# A Helical Minibinder for a Fructose Phosphotransferase

The starting design is an 88-residue helical minibinder set against protein-N(pi)-phosphohistidine--D-fructose phosphotransferase, or possibly a single domain of it. All structures and outcomes here come from evaluating computer-built interfaces, not from measurement.

Target sequence: MNIVGVTSCIAGLAHTPMAAKSLEKEGRKLGHQVHIEQQGAMGMIDKLTPQHIAEADFVLIAADRSIEEEERFAGKTVIRVKISQCVGHAAEVIAKCVAAVEARRNP

Starting binder sequence: GFLSSYYSEEELEFFRFIRRLYRIARRDRRRAKEYAKEYIERVFRRDGFFRELPDYSDEEIRRLIDDLADLFIDWVMDFFEELLRRLQ

The two are predicted to dock like this:
Amino acid sequence: MNIVGVTSCIAGLAHTPMAAKSLEKEGRKLGHQVHIEQQGAMGMIDKLTPQHIAEADFVLIAADRSIEEEERFAGKTVIRVKISQCVGHAAEVIAKCVAAVEARRNP
Amino acid sequence: GFLSSYYSEEELEFFRFIRRLYRIARRDRRRAKEYAKEYIERVFRRDGFFRELPDYSDEEIRRLIDDLADLFIDWVMDFFEELLRRLQ
């Protein structure tokens, strides 16, 4: 699958990049295309392109706050998860999201 | 000071940490990894992050911190190499 996501964390500044890198690592290990935008103290890092969003099978939002520019995802399947789970349980999060999207497409 | 009115103390601490980690990692990744592990453990304990992982044993937490240190060094290297490229 093509997965795009956004990480953003108020509670801990290191959580934003670590969740993003964990999701990328574990999602790619599971055979997916993964692009994660970080919205943190350093601004937007790896900002999603319109092409990334257009091709995405779903959007994964891992944030403890409202994210910037969420309207870009209008019309997409959006799944919201707790950012701490993306740091500690990224593979499980990805696998569950993929399964949920697949189940919805193949009733 | 004047610049401190734009950033919190936590943000300044984080910027200082990642800058120092970058400088160490350019020359000695093993040393950088130990520095990163110490930071991650301290900050995650301070922020209550380990309470979000109640199913993790002490060994699983140590392995997580080890893995996160490698990911964090990679992120820091990418961040500063991109920043330096933009300044050229």

The binder's second helix lies against target Leu13, Ala14, Ala41 and Met42, while its third touches His15 and Met18. The following loop reaches the target between Lys82 and His89. The fourth helix runs across the target helix bearing Pro17, Met18 and Lys21 and continues toward Ile45.

Each candidate makes one replacement in the working design, the best design up to that point, and is compared with it.

## 1. Phe14→Leu

Binder Phe14, in the second helix, rests on target Leu13 and Ala14. With leucine here, the candidate is a far poorer predicted binder and is set aside. No reliable bound arrangement emerges, so its contacts cannot be read. Leucine is also nonpolar, which suggests that the size or flat shape of the ring matters.

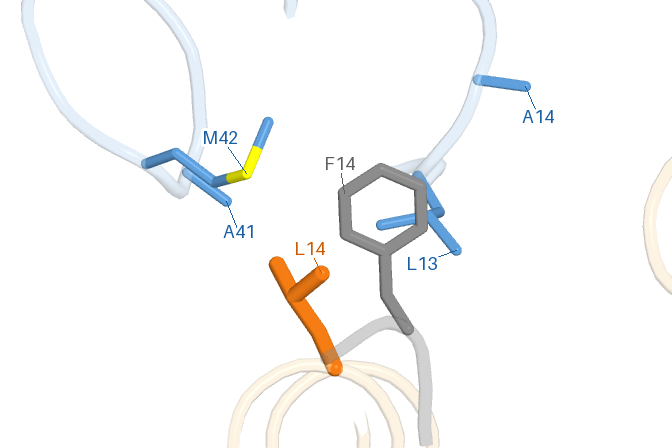
Phe14→Leu near target Leu13, Ala14, Ala41 and Met42, with the old side chain gray, the new one orange and target residues blue. In every panel, a dashed line is a polar contact in that particular model; a bond that most other predictions lack is treated as absent in the text.

## 2. Phe49→Asn

In the binder's loop, Phe49 lies against target His15, Ser84 and Val87. Asparagine makes a poorer predicted binder, and phenylalanine stays. The model again finds no dependable placement. A short, polar amide is probably ill suited to covering a nonpolar side chain such as Val87.

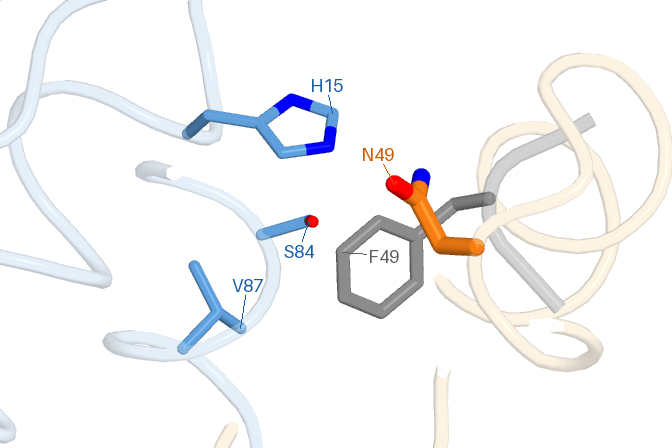
Phe49→Asn beside target His15, Ser84 and Val87.

## 3. Glu82→Arg

Binder Glu82, late in the fourth helix, has no consistent contact with the target. The arginine candidate is a better predicted binder and becomes the working design. Arg82 forms a salt bridge with target Asp46, although binder Leu71 loses touch with target Lys25. The likely benefit is that a long, positive side chain now complements an acid that glutamate would tend to repel.

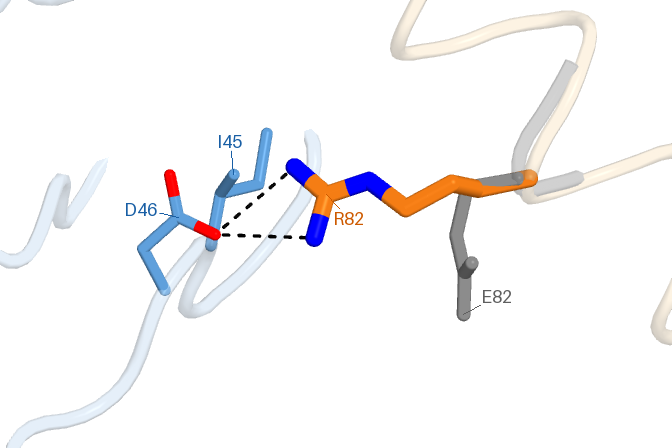
Glu82→Arg near target Ile45 and Asp46.

## 4. Phe14→Arg

In the working design, binder Phe14 covers target Leu13, Ala14 and Met42. A far poorer predicted binder results, and the replacement is dropped. The binder sits differently, and Arg14 retains only the contact with Leu13. Taken with the leucine result, this implies that the nonpolar patch favors a broad ring over either a smaller branched group or a long charged one.

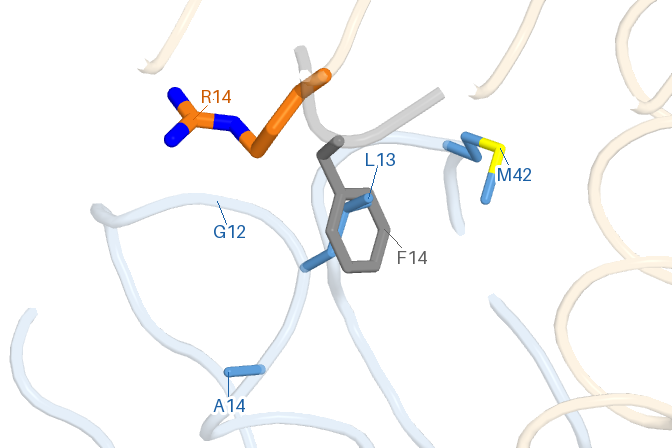
Phe14→Arg with target Gly12, Leu13, Ala14 and Met42.

## 5. Phe72→Leu

From the fourth helix, binder Phe72 presses against target Pro17 and Met18. Leucine gives a better predicted binder and is carried forward.

Leu72 touches the same residues. Nearby, binder Leu71 gains packing against target Ser22, and binder Trp75 against target Gln38. In the loop, binder Glu52 loses a backbone hydrogen bond to target Gln85, and binder Leu53 and Tyr56 no longer pack against target Gly88. The smaller side chain may let the fourth helix settle more comfortably, outweighing those losses.

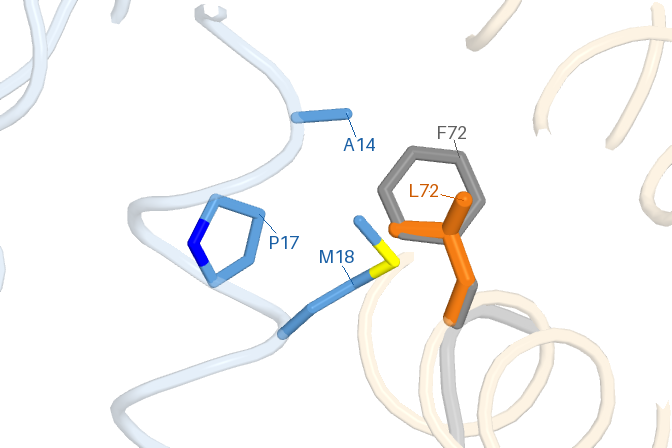
Phe72→Leu facing target Ala14, Pro17 and Met18.

## 6. Glu10→Gln

Binder Glu10, in the second helix, only grazes the target from Ile10 to Leu13. As a predicted binder the glutamine candidate is about equal, so glutamate remains. Gln10 hydrogen-bonds to the backbone of target Ala11, and binder Glu52 gains a hydrogen bond to target Ser84. Exposed hydrogen bonds often add little, perhaps here too, because they displace similar bonds to water.

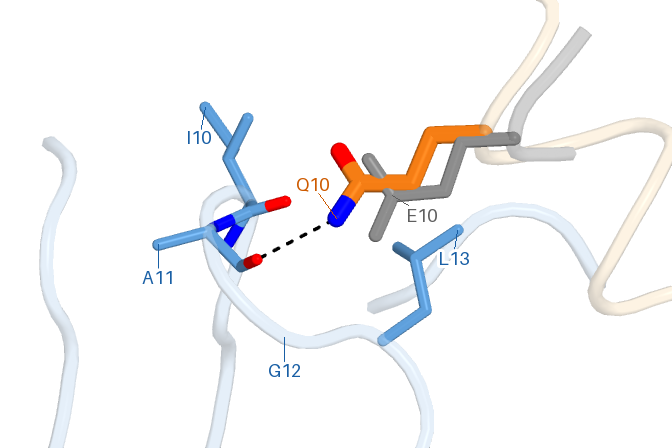
Glu10→Gln alongside target Ile10, Ala11, Gly12 and Leu13.

## 7. Glu52→Tyr

Binder Glu52, in the loop, makes a salt bridge with target Lys82 and leans on Ser84. This candidate is a poorer predicted binder and is not kept. Tyr52 still meets Ser84, and binder Phe44 gains contact with target Val87, but the salt bridge is gone. Extra packing apparently cannot make up for the missing charge.

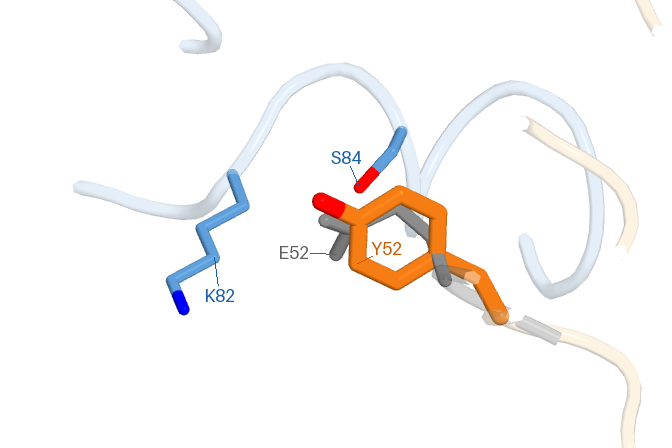
Glu52→Tyr next to target Lys82 and Ser84.

## 8. Phe49→His

Binder Phe49 still contacts target His15, Ser84 and Val87. Histidine yields a poorer predicted binder, leaving the working design unchanged. His49 merely brushes His15 and gives up the other contacts, although binder Glu52 picks up a hydrogen bond to target Ser84. Histidine is aromatic but, like asparagine, polar, so the site probably needs nonpolar surface more than it needs a ring.

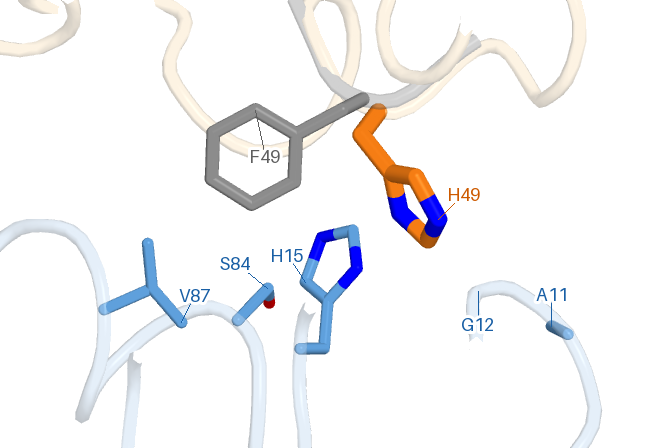
Phe49→His among target Ala11, Gly12, His15, Ser84 and Val87.

## 9. Tyr56→Lys

Binder Tyr56, also in the loop, hydrogen-bonds to the backbone of target Gly88 and lies against His89. With lysine the design is a better predicted binder, and the replacement is adopted. Lys56 preserves both interactions, and neighboring binder Asp55 gains a hydrogen bond to target His89. Lysine offers a long carbon chain tipped with a hydrogen-bond donor, and its flexibility may leave room for that additional bond.

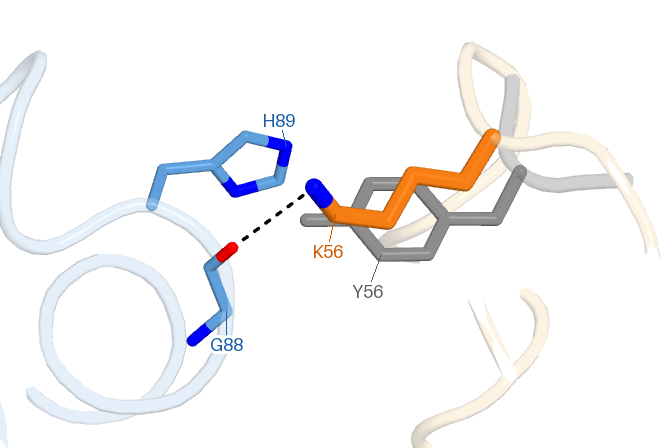
Tyr56→Lys at target Gly88 and His89.

## 10. Arg82→Tyr

Binder Arg82 is paired with target Asp46 in a salt bridge. The tyrosine candidate is a far poorer predicted binder, so arginine is retained. Tyr82 finds no lasting partner on the target. Neither neutral tyrosine nor acidic glutamate engages Asp46, which points to positive charge as the useful property here.

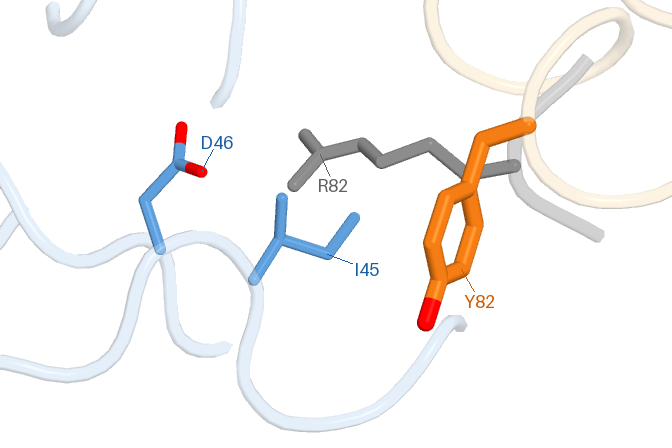
Arg82→Tyr near target Ile45 and Asp46.

## 11. Ile18→Met

Binder Ile18, in the second helix, touches target Met42. Methionine gives neither a better nor a poorer predicted binder, and isoleucine stays. The new side chain makes the same contact. These nonpolar residues are similar in size, and the position seems indifferent to the difference in their shapes.

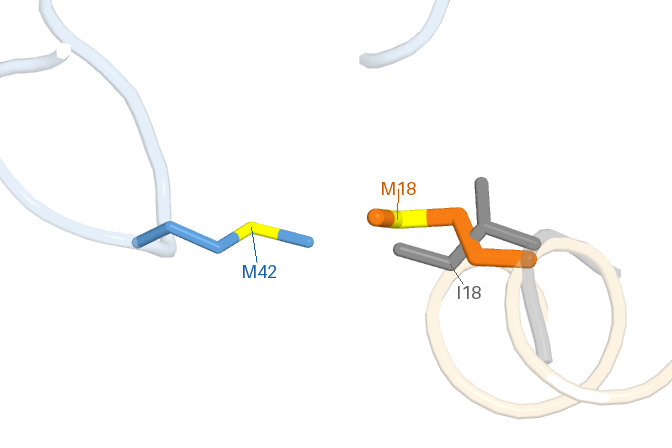
Ile18→Met against target Met42.

## 12. Arg20→Glu

Binder Arg20 belongs to the second helix but makes no regular contact with the target. Reversing its charge produces a comparable predicted binder, and the replacement is not taken up. Glu20 also stays clear of the target. Unlike binder position 82, this one appears to have no partner close enough for the sign of the charge to matter.

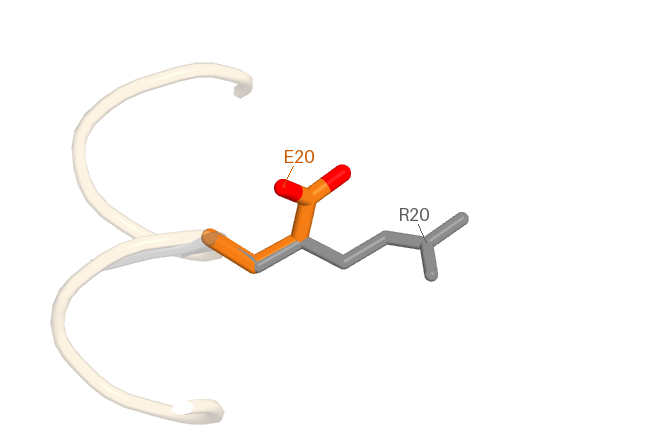
Arg20→Glu, with no target residue near enough to be drawn.

## 13. Lys56→Asn

Binder Lys56 hydrogen-bonds to the backbone of target Gly88 and rests along His89. The candidate is a far poorer predicted binder and is discarded.

Asn56 has no stable hold on the target. The hydrogen bond from binder Asp55 to target His89 disappears, as does the packing of binder Leu72 on target Pro17. Binder Phe44 and Pro54 gain contacts with target His15 and His89, respectively. Asparagine can donate a hydrogen bond, but it is probably too short to span the gap that tyrosine and lysine both cross.

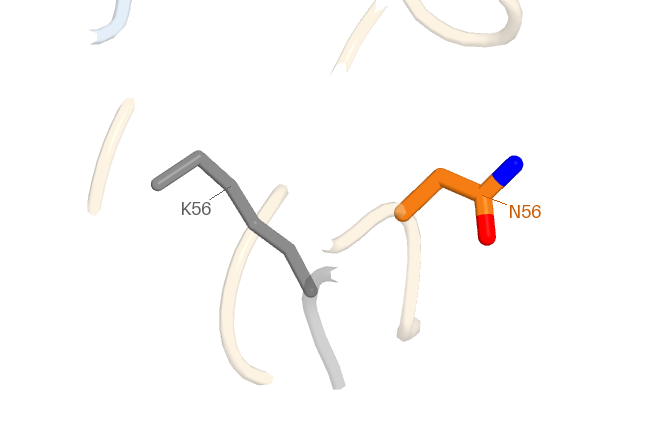
Lys56→Asn, with the old binder overlaid on the new pose and no target residue near enough to be drawn.

## 14. Glu52→Val

Binder Glu52 now forms a salt bridge with target Lys82 and both hydrogen-bonds to and packs against Ser84. Valine makes for a poorer predicted binder, so glutamate is kept. Val52 preserves only the packing. Target His89 also loses its hydrogen bond to binder Asp55 and its packing with binder Lys56, meeting binder Leu53 instead. Both a large and a small uncharged residue fall short, suggesting that the acid helps position the loop.

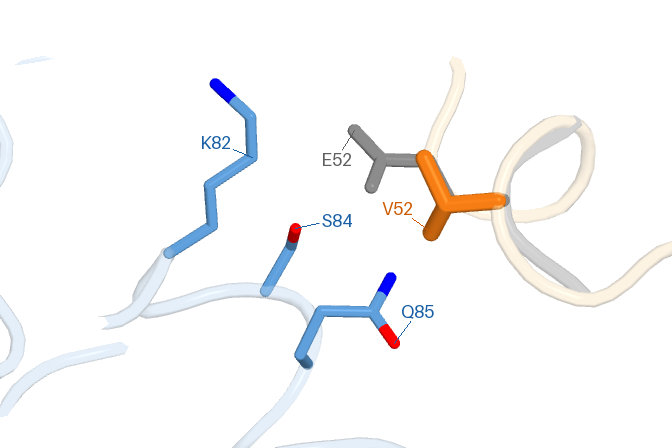
Glu52→Val beside target Lys82, Ser84 and Gln85.

## 15. Leu71→Gln

Binder Leu71, in the fourth helix, sits against target Lys21 and Ser22. Glutamine turns the design into a far poorer predicted binder and is rejected. Gln71 still touches Lys21 and hydrogen-bonds to Ser22, including its backbone, but binder Trp75 loses its packing on target Lys21. The carbon chain of a lysine is a useful nonpolar surface, and the new hydrogen bonds probably do not repay the disturbed packing around it.

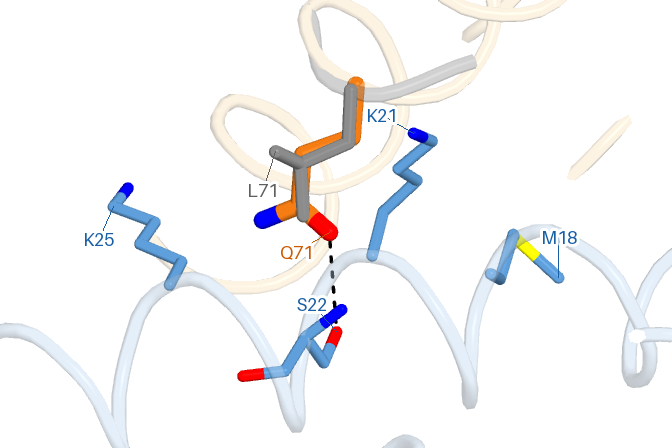
Leu71→Gln facing target Met18, Lys21, Ser22 and Lys25.

## 16. Phe49→Met

At this stage binder Phe49 lies on target Ser84 and Val87. The methionine candidate is a better predicted binder and takes over as the working design.

Met49 keeps both contacts. Binder Glu52 gains a hydrogen bond to target Gln85 and binder Leu71 regains target Lys25, while binder Phe44 parts from target Met18. Unlike asparagine and histidine, methionine preserves the nonpolar character of the position, and its flexible chain may fit more easily than a rigid ring.

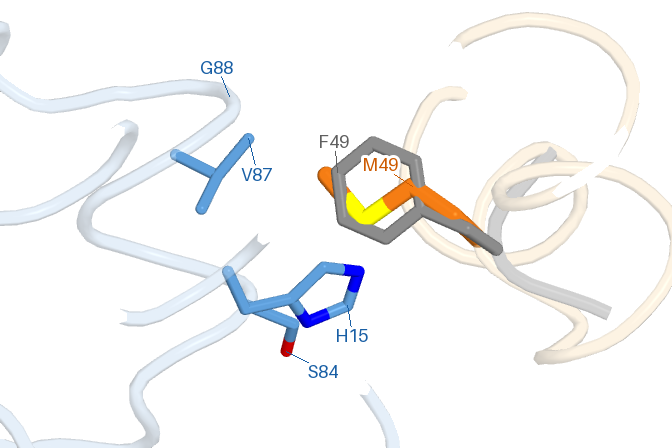
Phe49→Met with target His15, Ser84, Val87 and Gly88.

## 17. Phe79→Val

Binder Phe79, in the fourth helix, covers target Met42 and Ile45. The valine candidate is much the same as a predicted binder, and phenylalanine remains. Val79 scarcely reaches either residue, but binder Glu10 gains contact with target Leu13, and binder Phe14 with target Ala41. These gains may offset the loss, or the ring may simply contribute little.

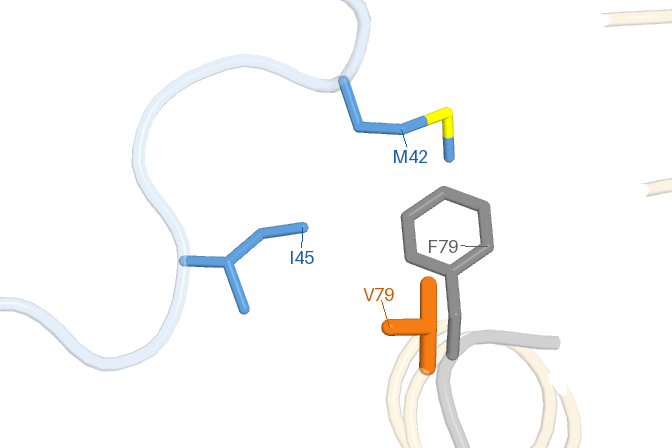
Phe79→Val near target Met42 and Ile45.

## 18. Tyr6→Phe

Binder Tyr6, in the first helix, has no persistent target contact. Removing its hydroxyl leaves an equivalent predicted binder, and the replacement is not adopted. Phe6 likewise stays off the target. Binder Glu52 loses its hydrogen bond to target Gln85, a change that the contacts at position 6 do not explain.

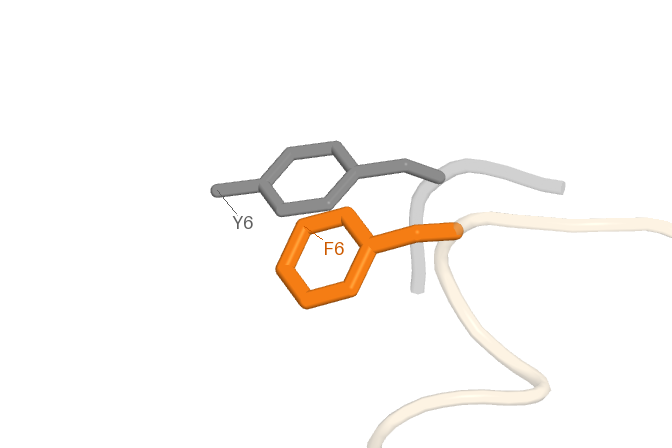
Tyr6→Phe, with no target residue near enough to be drawn.

## The resulting design

The best design is candidate 16, which carries Phe49→Met/Tyr56→Lys/Phe72→Leu/Glu82→Arg. It is a far better predicted binder than the starting design, and its interface is modelled with confidence.

Final binder sequence: GFLSSYYSEEELEFFRFIRRLYRIARRDRRRAKEYAKEYIERVFRRDGMFRELPDKSDEEIRRLIDDLADLLIDWVMDFFERLLRRLQ

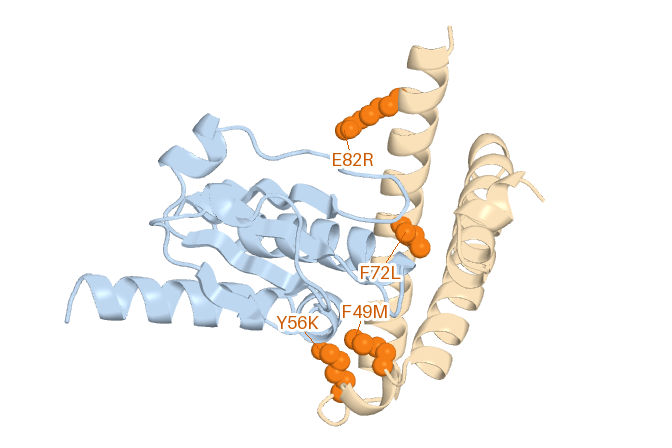
The final complex, with the target pale blue, the binder pale orange and the side chains that differ from the start shown as orange spheres.

## What this target wants from a binder

The predictions favor a nonpolar center with side chains matched to each patch. They prefer phenylalanine at binder position 14 over target Leu13 and Ala14, and methionine at 49 against target Ser84 and Val87. Leucine is favored at 71 along target Lys21 and Ser22, and at 72 against target Pro17. Binder Phe15, Leu68 and Trp75 also line the modelled interface, though their importance is untested.

Around this center, the predictions favor polar groups with the right charge and reach. Binder position 52 calls for an acid facing target Lys82, and position 82 for a positive side chain facing target Asp46. Position 56 calls for a long hydrogen-bond donor, preferably lysine, reaching target Gly88 and His89. Binder positions 6, 10, 18, 20 and 79 tolerate the replacements tried.

The predictions weigh against giving up the ring at binder position 14, placing polar residues at 49 or 71, shortening residue 56, or removing either salt bridge. They also caution against trading nonpolar packing for new hydrogen bonds.